The site on this flavodoxin poses a problem of mixed chemistry. Leucine, isoleucine, alanine and phenylalanine side chains from its helices and loops lie among lysines, histidines and acidic residues, so a binder has to cover nonpolar surface without stranding charged groups away from water. The starting design is a helical minibinder of 71 residues.

Target sequence: MMKTAVIYATKTKHSKKLAEAIGLFLNTTAQDIAKNPALDDVDLLFIVGGIYGGASMPELLSYIKTFEAPMPKYAALVTSCASGSQRQTVVCNILEEKGVKVLDEFVCKGRILFVSATHPNAKDLKAAIDFAQKIVAGV

Starting binder: DPLLDILQGLVDIAAEDPYAARREAKRQLRILREEGAPSEVDYRSARAGIMAILKEVEDMIEEQEAAEGNQ

Every structure and every change in binding described here is a computed prediction, and none is a measurement. Mutations are always in the binder, and each mutant is built on and compared with the incumbent, the best design so far.

## Mutant 1: D1Y and E56W

D1Y with E56W gives a far poorer predicted binder. In the starting design, D1 in the opening loop forms a salt bridge with target K126, while E56 on helix 3 pairs with target K17 and hydrogen bonds to target H119. The aromatic replacements remove both negative charges, a plausible cause, but the mutant cannot be placed reliably on the target. The starting design stays.

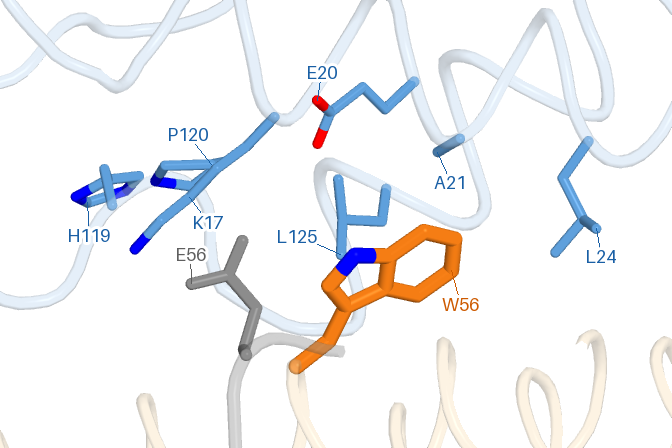
E56W near target K17, H119 and P120, with the old side chain in gray, the new one in orange and target residues in blue. In every panel, a dashed line is a polar contact in that particular model; the text follows the consensus of the predictions, so the two can differ.

## Mutant 2: V11I and A15G

V11I and A15G, both on helix 1, together rank worse and are dropped. V11 only grazes target A122, whereas isoleucine rests against target N121 and A122. Glycine gives up the faint contact of A15 with target F114. These contacts do not explain the decline well; glycine's tendency to loosen a helix may contribute.

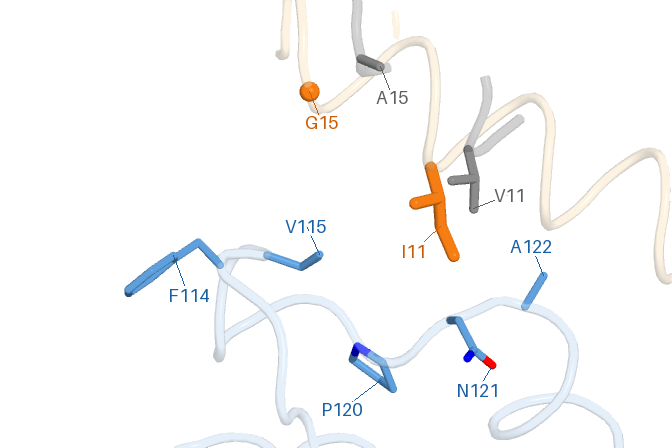
V11I and A15G beside target F114, N121 and A122.

## Mutant 3: K55Q and Q64R

The helix 3 pair K55Q and Q64R is predicted to strengthen binding, and this mutant becomes the incumbent. The salt bridge from K55 to target E20 gives way to a glancing contact between glutamine and target L24. Position 64 has no lasting target contact with either side chain. The contacts leave the gain unexplained, though that salt bridge appears dispensable.

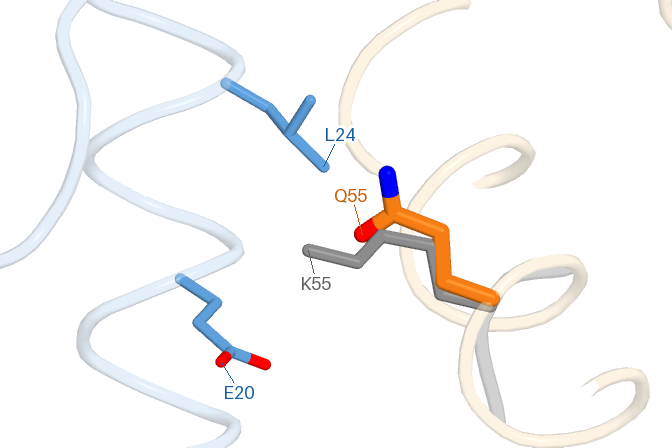
K55Q with target E20 and L24.

## Mutant 4: E56M and M60L

With E56M and M60L, the modelled interaction gets much weaker. In the incumbent, E56 pairs with target K17, and both E56 and M60, a helical turn apart, lie against target F114. The mutant has no dependable binding geometry. Methionine cannot balance a lysine's charge, which suggests a cause, although M60L may share the cost.

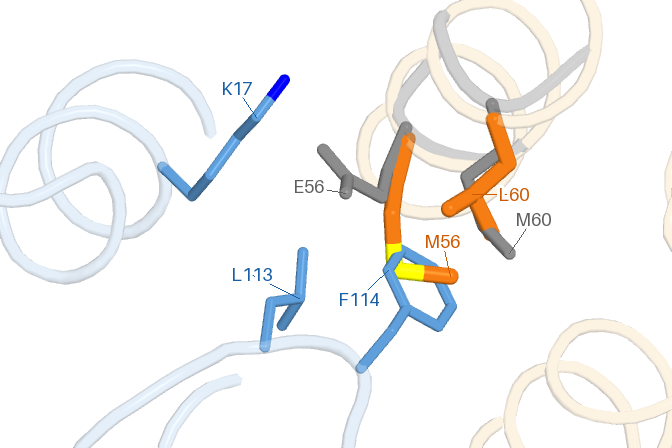
E56M and M60L overlaid on the incumbent's pose, with target K17, L113 and F114.

## Mutant 5: L4A and Q55L

Combining L4A with Q55L is predicted to be very harmful. On helix 1, L4 sits against target A122 and K123, while alanine only skims target A122 and K126. Leucine at 55 engages as loosely as glutamine did, brushing target K17, E20 and L24. The likely reading is that packing is lost at 4 with little return at 55, but the effects are not separated.

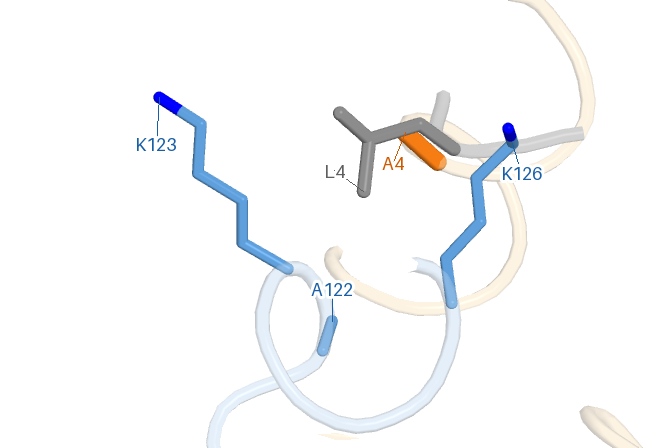
L4A with target A122, K123 and K126.

## Mutant 6: L7I

L7I alone ranks far worse. This helix 1 leucine lightly touches target A122, L125 and K126, whereas isoleucine settles against A122 only. The penalty is large for so modest a change in contacts. Isoleucine branches closer to the backbone, which may disturb how the helix fits against the target or the rest of the binder.

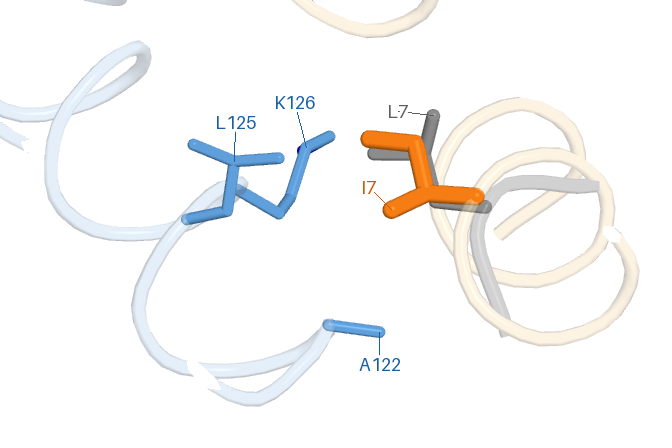
L7I with target A122, L125 and K126.

## Mutant 7: L7A and A14V

L7A plus A14V is predicted to weaken binding greatly. Both original residues make only marginal contact, L7 around target L125 and A14 with target F114, yet the mutant yields no trustworthy complex. Shrinking one side chain and enlarging another may upset the seating of helix 1, consistent with the sensitivity to L7I. Mutant 3 remains the incumbent.

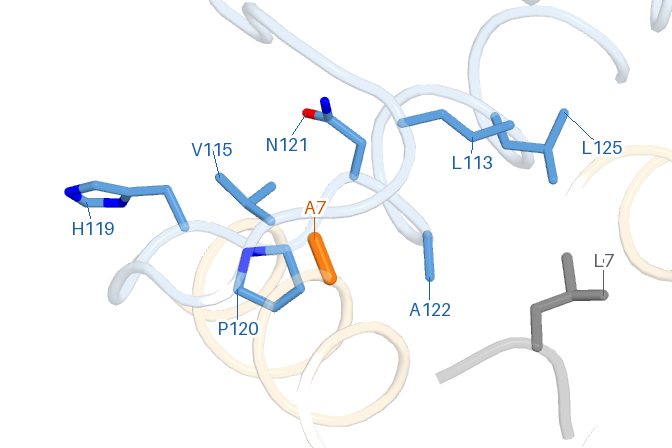
L7A overlaid on the incumbent's pose, near target P120, A122 and L125.

## Mutant 8: A52Y

A52Y makes a far better predicted binder and is carried forward. From the middle of helix 3, alanine reaches only target A21 and L125. Tyrosine keeps these and extends to target K17, L18 and I112, apparently filling a largely nonpolar pocket that a methyl group leaves empty. Elsewhere, binder L7 closes on target L125 and binder V41 and S45 on target F25, while binder A48 loses target L24.

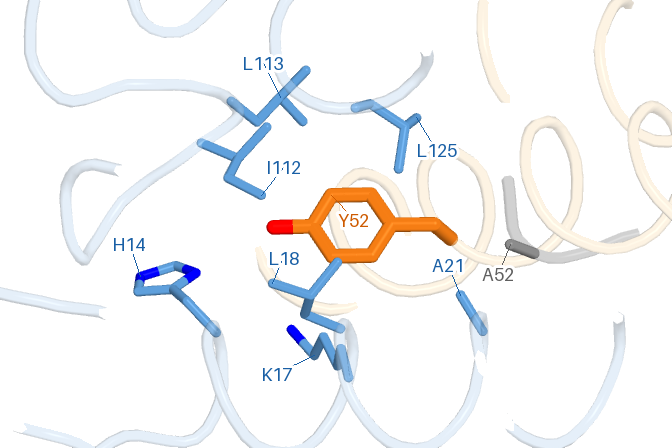
A52Y among target K17, L18, A21, I112 and L125.

## Mutant 9: G49E

The modelled interaction is far weaker with G49E. This helix 3 glycine lies just within reach of target L125 and I129, and no reliable placement emerges for the mutant. Glutamate probably brings both unwanted bulk and an unpaired charge to a spot where the helix passes close to nonpolar surface.

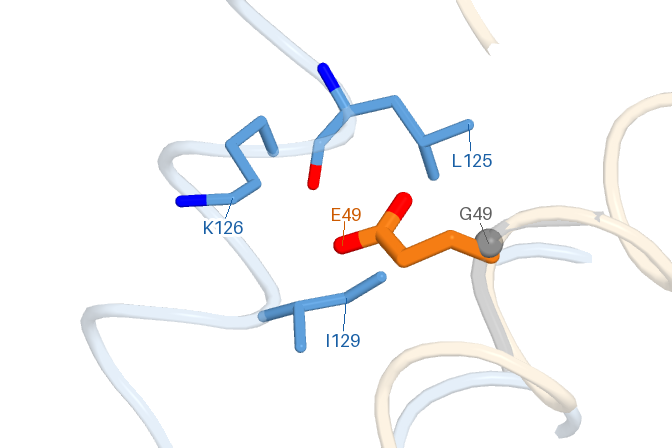
G49E overlaid on the incumbent's pose, with target L125, K126 and I129.

## Mutant 10: Y52M

Y52M ranks worse than the incumbent. Methionine retains target K17, A21 and L125 but trades L18 and I112 for E20 and L24, and binder L7 loses its hold on target L125. Being hydrophobic seems insufficient here, as the flexible chain appears to drift from the space the ring fills.

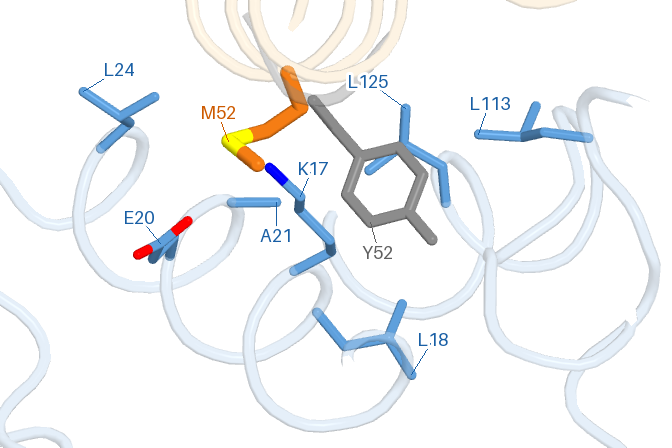
Y52M with target K17, L18, E20, A21, L24 and L125.

## Mutant 11: Y52F

Y52F is predicted to be harmless but brings no clear gain, so tyrosine stays. Phenylalanine keeps target K17, L18, A21 and L125 while losing I112, and binder E56 no longer rests on target H14. The ring, more than the hydroxyl, seems to supply the benefit at 52.

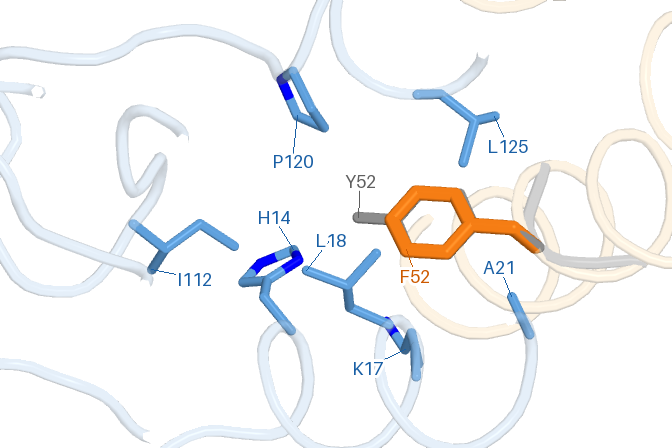
Y52F with target H14, K17, L18, A21, I112 and L125.

## Mutant 12: E56R and M60R

E56R together with M60R produces a much poorer predicted binder. In the incumbent, E56 hydrogen bonds to target H14 and forms a salt bridge with target K17, while M60 leans on target F114. The mutant has no credible docked arrangement. Repulsion between the arginines and target K13 and K17 is a reasonable inference.

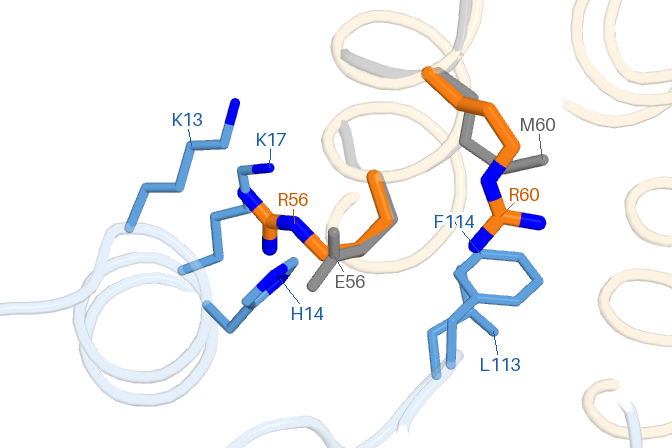
E56R and M60R overlaid on the incumbent's pose, with target K13, H14, K17 and F114.

## Mutant 13: E56L

On its own, E56L is predicted to be severely harmful. Leucine can reproduce neither the hydrogen bond to target H14 nor the salt bridge to target K17, and the binder's position again becomes uncertain. This mutant isolates position 56, supporting the idea that losing its carboxylate also hurts the earlier double mutants.

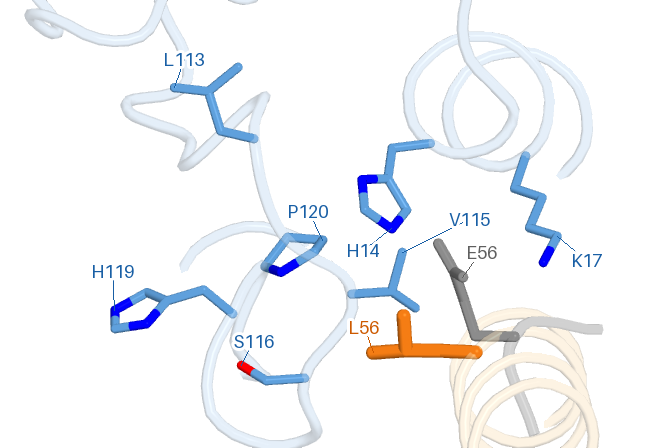
E56L near target H14, K17, L113 and H119.

## Mutant 14: Y52A and R64Q

Y52A and R64Q, which restore two starting residues, rank far worse. Alanine retreats to target A21 and L125, and the supporting contacts of binder L7, V41 and S45 disappear, although binder A48 regains target L24. Position 64 still makes no steady contact. Because this mirrors mutant 8, which remains the incumbent, the missing ring is probably the main cause.

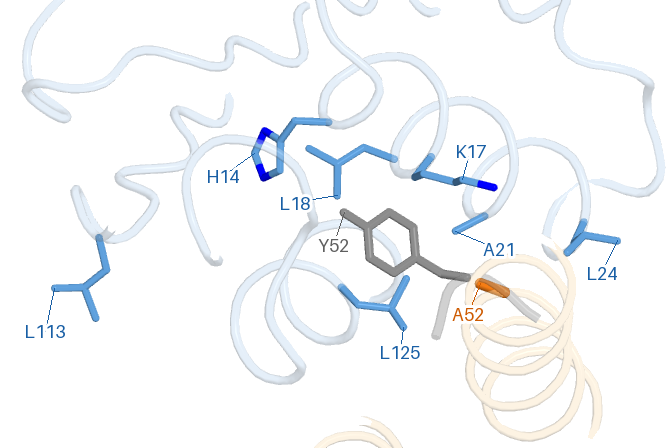
Y52A with target K17, L18, A21 and L125.

## Mutant 15: S45A and Q55W

S45A with Q55W is predicted to be helpful, and both enter the incumbent. Position 45 touches target F25 before and after. Q55 contacts only target K17, whereas tryptophan spreads across target K17, E20, A21 and L24. Its broad ring plausibly covers nonpolar side chains and the carbon stems of charged ones, though S45A may also contribute.

Helix 1 shifts its contacts too. Binder Q8 gains hydrogen bonds to the backbone of target P120 and A122, binder V11 meets target F114, and binder L7 loses its packing against target L125.

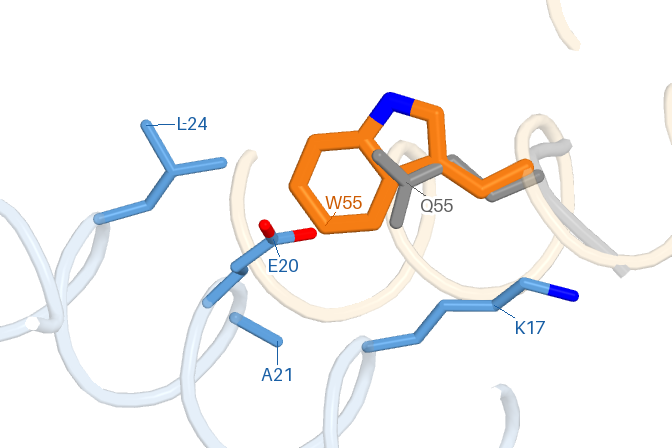
Q55W with target K17, E20, A21 and L24.

## Mutant 16: R44W and Y52W

Predicted binding weakens sharply with R44W and Y52W. Tryptophan at 44 still lies against target F25 but loses arginine's hydrogen bond to that residue's backbone. At 52, it reaches target A128 but gives up target L113 and the hydrogen bond that tyrosine now makes to the backbone of target H14. Binder Q8 also loses its backbone hydrogen bonds, and binder V11 leaves target L113. The larger rings may wedge the surfaces apart, but neither can be blamed alone.

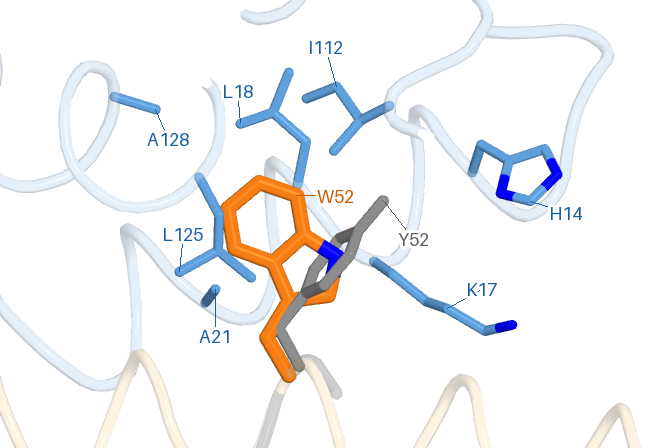
Y52W among target H14, L18, I112, L125 and A128.

## Mutant 17: A45K and N70E

A45K and N70E leave predicted binding about the same and are not kept. Lysine retains target F25, reaches target I129 and Q133, and forms a salt bridge with target D130, while binder R47 gains target L24. Loop position 70 has no stable contact in either form. The gains may be cancelled by the loss of hydrogen bonds from binder Q8 and Y52 to the target backbone.

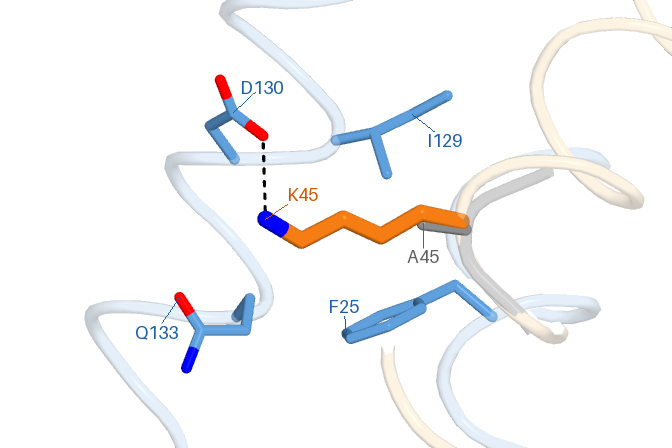
A45K with target F25, I129, D130 and Q133.

## The final design and what the predictions favor

The best design is mutant 15, a far better predicted binder than the start, from which it differs by S45A, A52Y, K55W and Q64R.

Final binder: DPLLDILQGLVDIAAEDPYAARREAKRQLRILREEGAPSEVDYRAARAGIMYILWEVEDMIEEREAAEGNQ

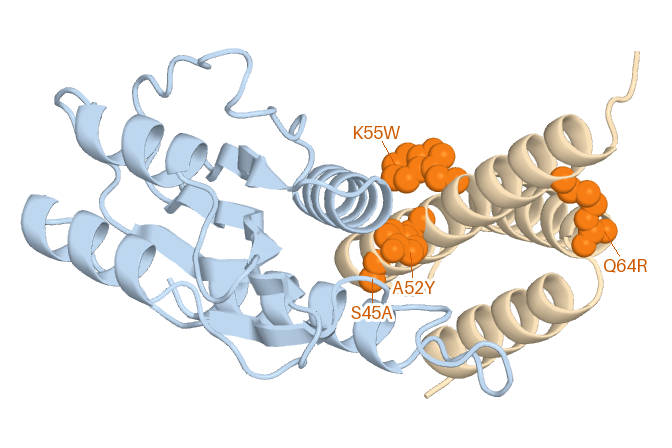
The final complex, with the target in pale blue, the binder in pale orange and side chains that differ from the start as orange spheres.

The predictions favor an interface carried mainly by helix 3, with an aromatic anchor one turn from an acidic one. Binder position 52 is best served by tyrosine or phenylalanine among target L18, A21 and L125; methionine does less well and alanine much less. Position 56 favors glutamate beside target H14 and K17, and every mutant replacing it ranks far worse. Tryptophan at 55, lying along the target helix from K17 to L24, is favored in combination with alanine at 45.

Around this core, the best model keeps binder R44 hydrogen bonded to the backbone of target F25 and binder M60 against target F114. Helix 1 adds nonpolar contacts from L4 and V11 and hydrogen bonds from Q8 to the target backbone. The predictions argue against removing the acid at 56, putting glutamate in place of G49, changing L7 even to isoleucine, or placing tryptophan at both 44 and 52. They also give little reason to pursue an extra salt bridge at the rim when it costs existing hydrogen bonds.